# Mutations at the interface of an antibody Fv with a DUF86 domain-containing protein

The target was a DUF86 domain-containing protein from an Anaerolineae bacterium.

Target sequence: MAVPEDSSFQSAGNHEDVWSEIETSLQAIQTHCNHLLCHYHRLPSHEIIALIEAIEIQNFLLKELFVWIAPSPPTAYSEEDEE

Starting Fv, numbered sequentially along each chain: VH: EVQLQESGPSLVKPSQTLSLTCSVTGDSITSFGWSWIRKFPGNKLEYMGYINIEGDAYYHPSLKSRISITRDTSKNQHYLQLSSVTTEDTATYYCANFRFDYWGEGTLVTVSA VL: DIVLTQSPATLSVTPGDSVSLSCRASQSVSKQLHWYQQKSHESPRLLIKYVKQLESGIPSRFSGSGSGTDFTLSINSVETEDFGMYFCQQRLGSPFTFGGGTKLEIK

Modelled complex:
Amino acid sequence: MAVPEDSSFQSAGNHEDVWSEIETSLQAIQTHCNHLLCHYHRLPSHEIIALIEAIEIQNFLLKELFVWIAPSPPTAYSEEDEE
Amino acid sequence: EVQLQESGPSLVKPSQTLSLTCSVTGDSITSFGWSWIRKFPGNKLEYMGYINIEGDAYYHPSLKSRISITRDTSKNQHYLQLSSVTTEDTATYYCANFRFDYWGEGTLVTVSA
Amino acid sequence: DIVLTQSPATLSVTPGDSVSLSCRASQSVSKQLHWYQQKSHESPRLLIKYVKQLESGIPSRFSGSGSGTDFTLSINSVETEDFGMYFCQQRLGSPFTFGGGTKLEIK
Repeated sequence: MAVPEDSSFQSAGNHEDVWSEIETSLQAIQTHCNHLLCHYHRLPSHEIIALIEAIEIQNFLLKELFVWIAPSPPTAYSEEDEE
Repeated sequence: EVQLQESGPSLVKPSQTLSLTCSVTGDSITSFGWSWIRKFPGNKLEYMGYINIEGDAYYHPSLKSRISITRDTSKNQHYLQLSSVTTEDTATYYCANFRFDYWGEGTLVTVSA
Repeated sequence: DIVLTQSPATLSVTPGDSVSLSCRASQSVSKQLHWYQQKSHESPRLLIKYVKQLESGIPSRFSGSGSGTDFTLSINSVETEDFGMYFCQQRLGSPFTFGGGTKLEIK
């Protein structure tokens, strides 16, 4: 149990809000996936690409959200001194 | 505390390439995705694109042929290049993180002959 | 692109008034609707994320409501520091887009 407190991990008092943000992004991905599954045969290529990009952006947001709520591994926070 | 600062020329001639730097302190640029936004005269904001934590870039479709967003993790900086500029590219340019809760101060770039 | 239409373009009020600013999306953005304030000579500042969640340090006189395509930013009892530009933003579709803004100014 080594969870360093620091300013990069602001988990105090807003746990439900972060989980609500995660749920919102997952629902967005589900919506986009359902749209693709139902319509990929008929959508123009640029619309398919836009839906895939919208899913990618949501996955990117999810990764940042999970990093925010997870305990920082000892190397992750100390990476301010990396390179 | 994360801080962002844009730098680069304030005046660029038409047809040249606009090059801006965003310097980040207080965190590694590999910890978040980073975006470029511009504000035109008349207060219209435009999202230009982003670079994700893996270094892959996404661009607004209308800019895709002229834009490049890159980074240098050793300098903790990310960069915007916009080629073939016209007077319509005159704007205040901001860097921000992907979620837009940290913004740079912005830099006005004027494109004029 | 998902278009966000903000109204009114300008809203002139006296400090102490309560106001509502509208943002309407061209298609559903679910809960992926966010609000920013930008004062003169400053960078934008995130006020409200995900329709109604106040960002840390934002006064409780600010509130957000709405769903789907119709959203509202409300300011209960406007203070002198509240004058400036207000923008909505959607983060559901690609690319992310902003509304055209509402200017809140002193009457």

All structures and changes in binding were computational predictions, and none was checked by experiment.

## The heavy-chain loops and light position 94

With heavy G33S + R99I, predicted association with the target deteriorated sharply, and the starting design remained the reference. The backbone of heavy Gly33 had hydrogen-bonded to target Glu64, while heavy Arg99 had formed a salt bridge with target Glu21 and lain against Leu61 and Trp68. Isoleucine cannot supply that charge, but the mutant could not be placed reliably on the target, so the cause stayed uncertain.

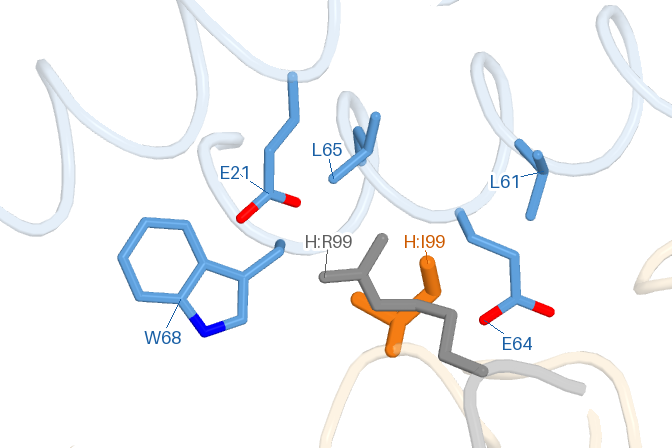
Heavy R99I near target Glu21, Leu61 and Trp68, with the old side chain in gray, the new one in orange and target residues in blue. These views use one predicted model apiece and draw its polar contacts as dashes; the text follows the consensus of the predictions, so the two can differ.

In the heavy A57T + F98Y mutant, modelled binding was about as strong as in the reference, and neither mutation was kept. Heavy Thr57 only grazed target Phe60. The ring at heavy position 98 stayed against target Leu61 and Glu64 but exchanged Phe60 for Leu65. New contacts elsewhere, including a salt bridge from heavy Asp56 to target Lys63, brought no evident net benefit.

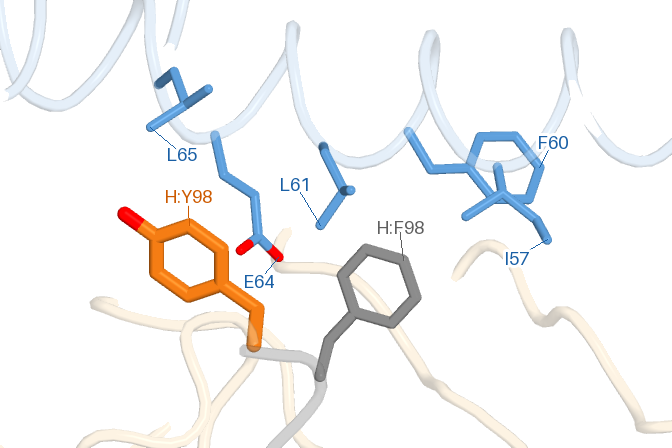
Heavy F98Y with target Phe60, Leu61, Glu64 and Leu65.

The heavy Y50W + heavy R99M + light S94H mutant looked like a step backward in the predictions and was set aside. Heavy Trp50 and light His94 both reached target Ile57, and the histidine hydrogen-bonded to target Glu53. Heavy Met99 still touched target Leu61 but lost Trp68 and the salt bridge to Glu21. The missing charge pair may have outweighed the added packing.

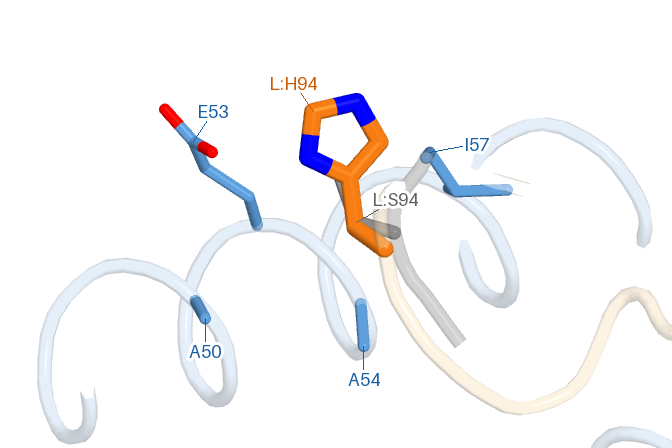
Light S94H with target Glu53, Ala54 and Ile57.

Evaluated against the target, heavy S28N + light S94R gave essentially no change in predicted affinity, and the reference stood. Heavy position 28 made no lasting contact in either form. Light Ser94 had rested on target Glu53 and Ala54, whereas the arginine paired with target Glu56 and lay on Ile57. The Fv shifted and lost the backbone hydrogen bond from light Arg91 to target Gln58, so gains and losses may have cancelled.

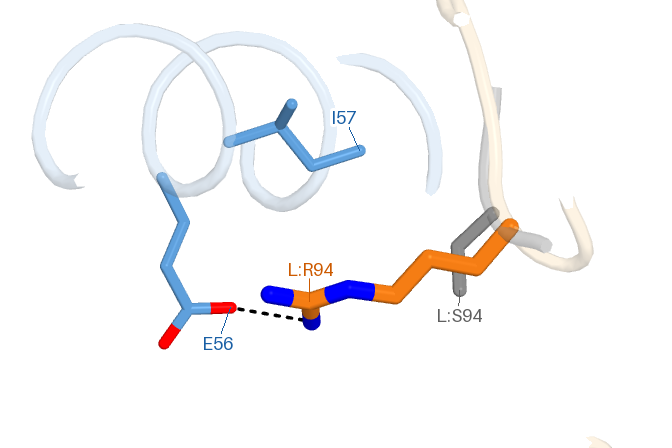
Light S94R with target Glu56 and Ile57, the old binder superimposed on the new pose.

Heavy F32Y + G33Y + D101N amounted to a downgrade in computed binding and was not retained. Heavy Phe32 had contacted target Trp68 and heavy Gly33 had bonded to target Glu64, while heavy Asp101 had no regular partner. A tyrosine replacing glycine might crowd the close approach of the backbone, but no dependable model of the complex emerged to support this.

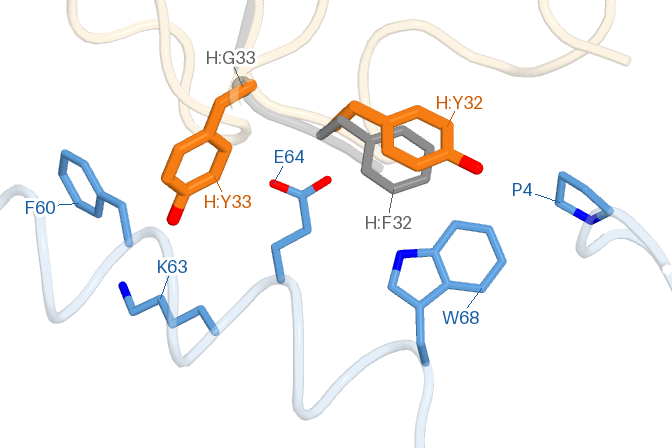
Heavy F32Y + G33Y with target Phe60, Lys63, Glu64 and Trp68.

## CDR-H2 and the light-chain loops

The heavy N52P + heavy Y58R + light Y50N mutant was expected to bind more tightly than the reference, and replaced it. Heavy Pro52 settled against target Phe60, which the asparagine had only brushed. Heavy Arg58 formed a salt bridge with target Glu56, where the tyrosine had merely skimmed Glu53. Light Asn50 kept the contact with target Thr24 but gave up Glu21.

The pose also moved, bringing light Glu55 near the similarly charged target Asp17. A nonpolar ring against phenylalanine and a cation beside glutamate plausibly outweighed this, although the mutant did not separate their contributions.

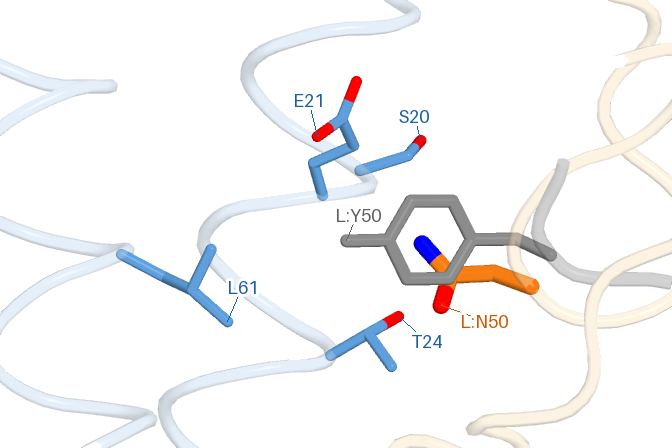
Light Y50N with target Ser20, Glu21 and Thr24.

With the reversion heavy P52N, modelled association deteriorated, so proline was kept. The asparagine still lay against target Phe60, but heavy Ile53 and Phe98 both lost contact with target Glu64. This single mutation showed that the proline mattered in its own right, perhaps because its constrained backbone held the loop in a shape that helped nearby residues pack.

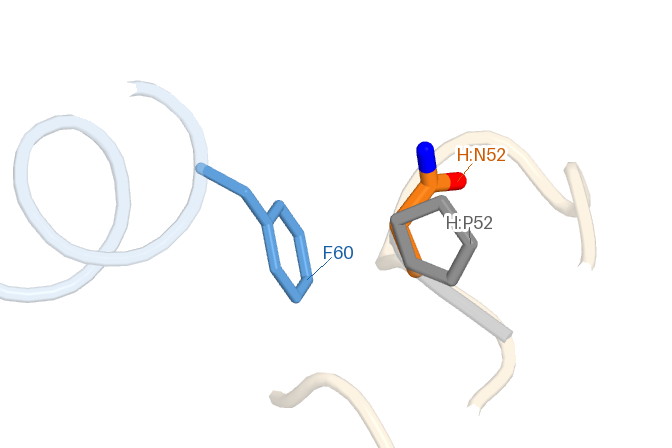
Heavy P52N beside target Phe60.

In the light L92F mutant, predicted binding was stronger than in the reference, and the mutation was carried forward. Light Phe92 preserved the leucine's contacts with target Ala28 and His32, including the backbone hydrogen bond to His32, and also reached Thr31. The broader aromatic face probably covered this stretch of helix better, even though heavy Phe98 parted from target Ile57 and light Gln32 from target Ala28.

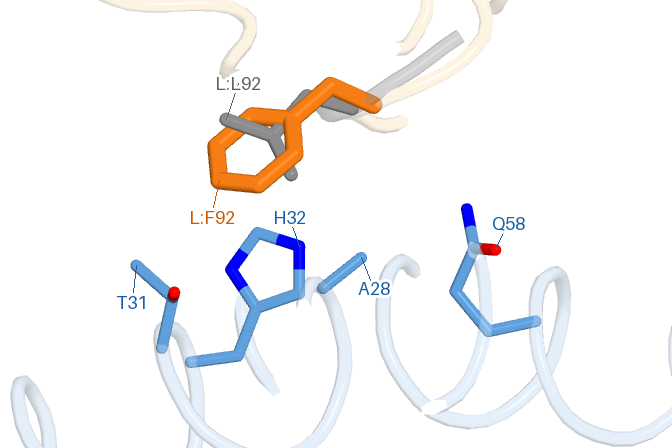
Light L92F with target Ala28, Thr31 and His32.

The light N50L + R91Y mutant looked like an improvement in the calculations and became the reference. Light Leu50 spanned target Ser20, Glu21 and Thr24, where asparagine had met only Thr24. Light Tyr91 retained the backbone hydrogen bond to target Gln58 and added packing against Leu61, which heavy Arg99 now also touched. Both mutations extended the packed surface, and either could have been responsible.

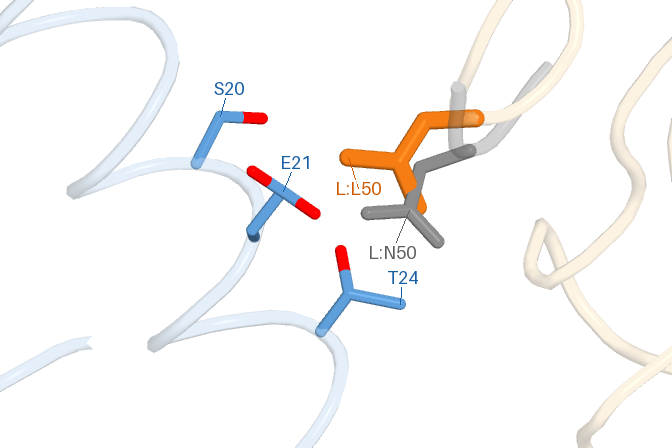
Light N50L with target Ser20, Glu21 and Thr24.

## The surface around target Glu56 and Phe60

Heavy R58Y + light F92L, assessed against the target, gave a large loss in predicted affinity and was discarded. Heavy Tyr58 lay on target Glu53 and Ile57 instead of pairing with Glu56, and light Leu92 no longer reached target Thr31. As the Fv moved, the salt bridge from heavy Glu54 to target Lys63 also broke, although heavy Lys64 found target Glu53. Leucine had already proved less favorable at light position 92, and the lost charge pairs probably added to the cost.

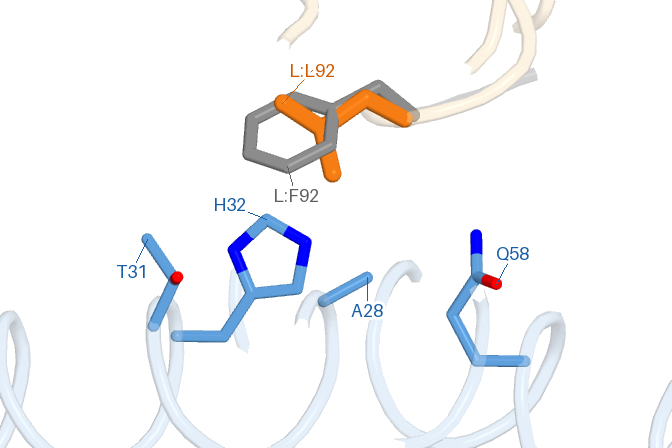
Light F92L with target Ala28, Thr31 and His32.

Heavy P52V + E54R + R58Y represented a downgrade in modelled binding, leaving the reference unchanged. In a shifted pose, heavy Val52 and Tyr58 both touched target Phe60, but the salt bridges to target Glu56 and Lys63 were gone. Heavy Arg54 found no stable partner, possibly because it was repelled by the lysine that glutamate had attracted.

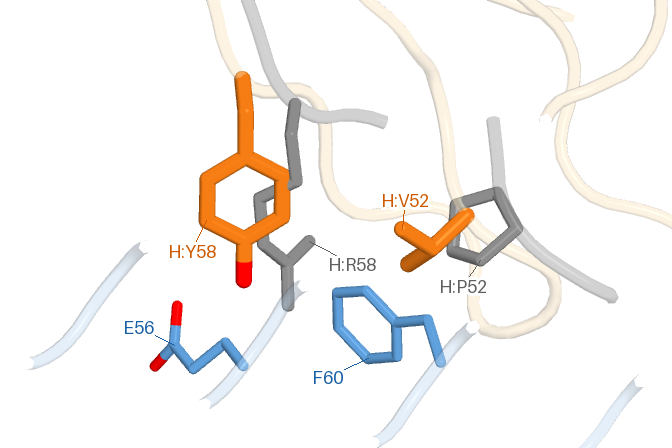
Heavy P52V + R58Y with target Glu56 and Phe60.

The heavy T30S + F32G + Y50P mutant was expected to bind far more weakly than the reference and was dropped. Heavy positions 30 and 32 had little or no contact before or after. Heavy Tyr50, however, had covered target Ile57 and Phe60, and proline engaged neither. The Fv shifted, loosening the packing of heavy Ile53, Glu54 and Arg58. Loss of the aromatic cover was a likely cause, though proline and glycine could also have disturbed the backbone.

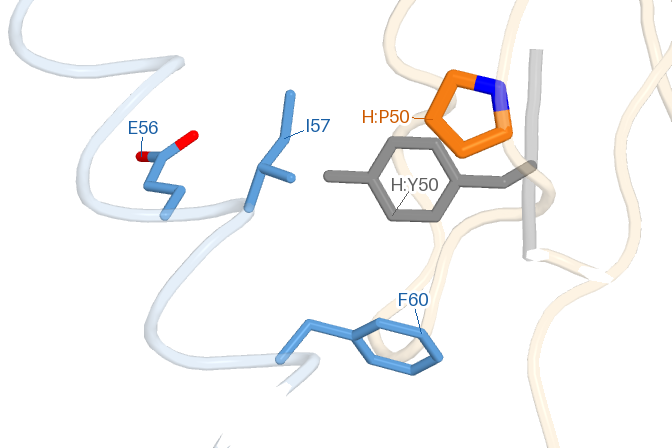
Heavy Y50P with target Glu56, Ile57 and Phe60.

## The helices bearing target Glu21 and Leu61

With light L50Y + G93R, computed association deteriorated markedly, and the reference was retained. Light Tyr50 contacted target Glu21 and Thr24 but not Ser20. Light Arg93 gained a salt bridge to target Glu47, where glycine had lightly touched Ala54 and Ile57. Packing was lost elsewhere, including that of heavy Arg58 on target Glu56 and light Gln53 on target Asp17, suggesting that the larger side chains were poorly accommodated.

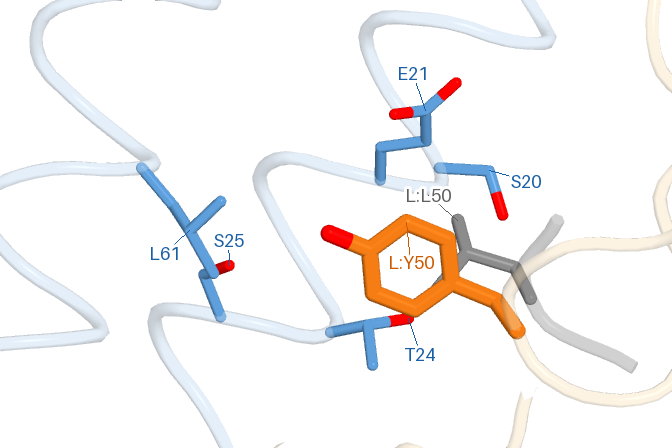
Light L50Y with target Ser20, Glu21 and Thr24.

In the heavy E54D + R99I mutant, predicted binding was weaker than in the reference, and the pair was not adopted. The shorter heavy Asp54 kept the salt bridge to target Lys63 but lost the packing against Phe60 and Lys63. Heavy Ile99 scarcely reached target Leu61 and no longer met Leu65. Target Glu21 lost its salt bridges to both heavy Arg99 and light Lys49, which a new hydrogen bond from light Tyr91 apparently did not replace.

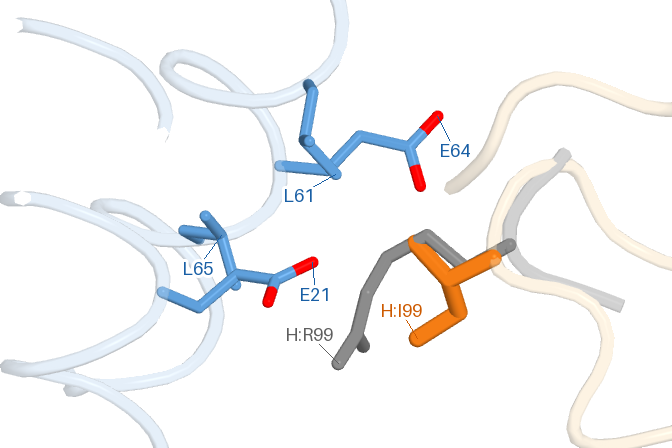
Heavy R99I with target Glu21, Leu61, Glu64 and Leu65.

The heavy F98M + light L50Y + light F96Y mutant looked like a long step backward in the models and was rejected. Heavy Met98 held only target Leu61, whereas the ring had also covered Phe60 and Glu64. Light Tyr50 again lacked the contact with target Ser20, while light Tyr96 stayed on target Ile57. Both mutants containing light L50Y thus fared very poorly, but neither isolated it.

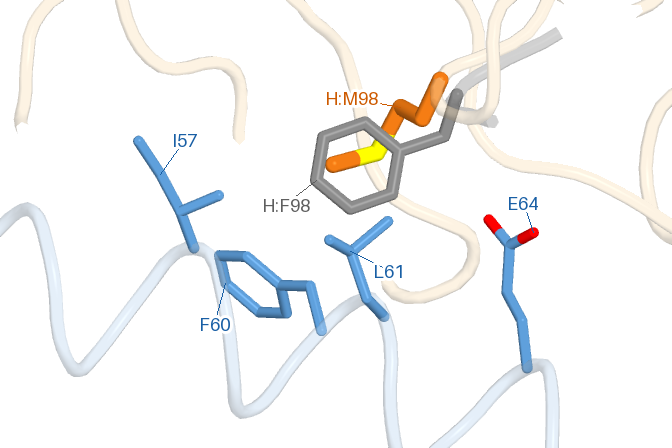
Heavy F98M with target Phe60, Leu61 and Glu64.

Heavy G33N + heavy Y50A + light F92Y gave a loss in computed affinity and was not carried forward. Heavy Asn33 added hydrogen bonds to target Glu64 and the backbone of Phe60. However, heavy Ala50 lost target Ile57 and Phe60, light Tyr92 lost target Thr31, and the pose changed. The new polar contacts seemed insufficient to offset the missing aromatic packing.

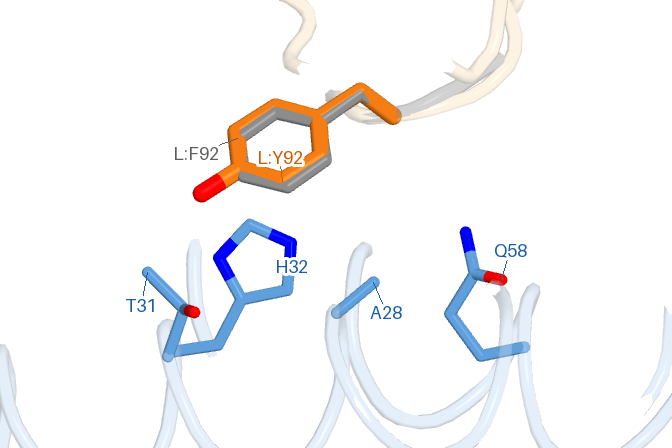
Light F92Y with target Ala28, Thr31 and His32.

The light Q32H mutant was expected to bind much more weakly than the reference, so glutamine stayed. Light Gln32 had rested on target Thr24 and hydrogen-bonded to Gln58. Histidine touched target Thr24 and Ala28 and bonded to the Thr24 backbone instead, while heavy Arg99 lost contact with target Leu61. The glutamine's value probably lay in reaching Gln58 and thereby engaging both target helices.

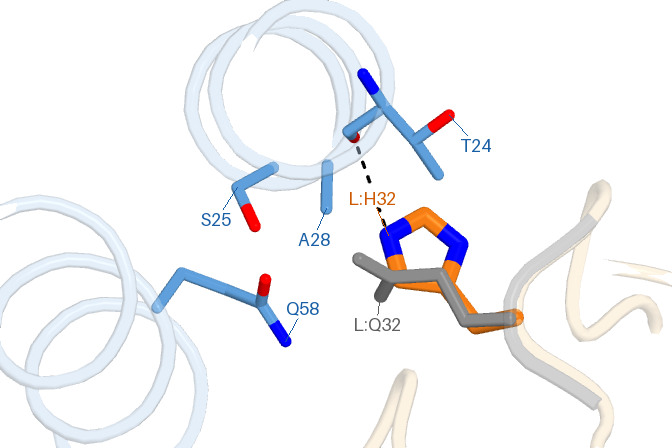
Light Q32H with target Thr24, Ala28 and Gln58.

## The interface as a whole

The best design carried heavy N52P + Y58R and light Y50L + R91Y + L92F. It was predicted to bind far better than the starting Fv, and its interface was modelled with confidence.

Final sequence: VH: EVQLQESGPSLVKPSQTLSLTCSVTGDSITSFGWSWIRKFPGNKLEYMGYIPIEGDARYHPSLKSRISITRDTSKNQHYLQLSSVTTEDTATYYCANFRFDYWGEGTLVTVSA VL: DIVLTQSPATLSVTPGDSVSLSCRASQSVSKQLHWYQQKSHESPRLLIKLVKQLESGIPSRFSGSGSGTDFTLSINSVETEDFGMYFCQQYFGSPFTFGGGTKLEIK

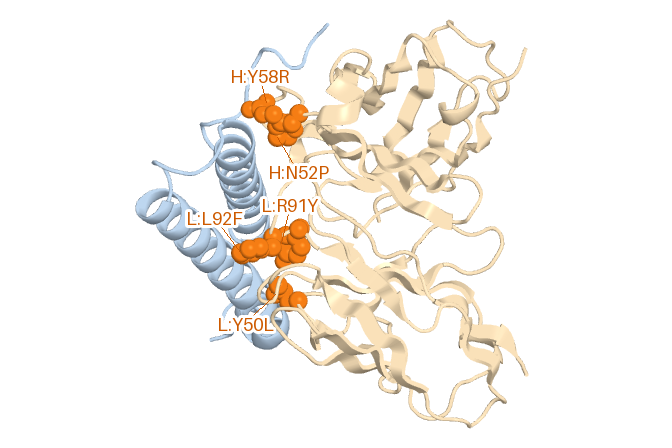
The final complex, with the target in pale blue, the binder in pale orange and side chains that differ from the start as orange spheres.

The predictions favored a binder that covered target Ile57, Phe60 and Leu61 with rings: heavy Tyr50, Pro52 and Phe98, and light Tyr91 and Phe96. Around this nonpolar patch they favored complementary charges, with heavy Arg58 facing target Glu56, heavy Glu54 facing target Lys63, and heavy Arg99 and light Lys49 facing target Glu21. Along the helix from target Ser20 to His32, the preferred light-chain residues were leucine at position 50, phenylalanine at 92 and, at 32, a glutamine able to reach across to target Gln58. Single mutations supported heavy Pro52, light Phe92 and light Gln32, while the other preferences were inferred from combined mutations or contacts alone.

The predictions disfavored mutants that removed the charge at heavy position 99, undid the CDR-H2 salt bridges, or took the aromatic ring from heavy position 50 or 98. They also disfavored those that enlarged heavy Gly33 or light Gly93, or returned tyrosine to light position 50. An added hydrogen bond or salt bridge did not reliably improve predicted binding when established contacts were lost along the way.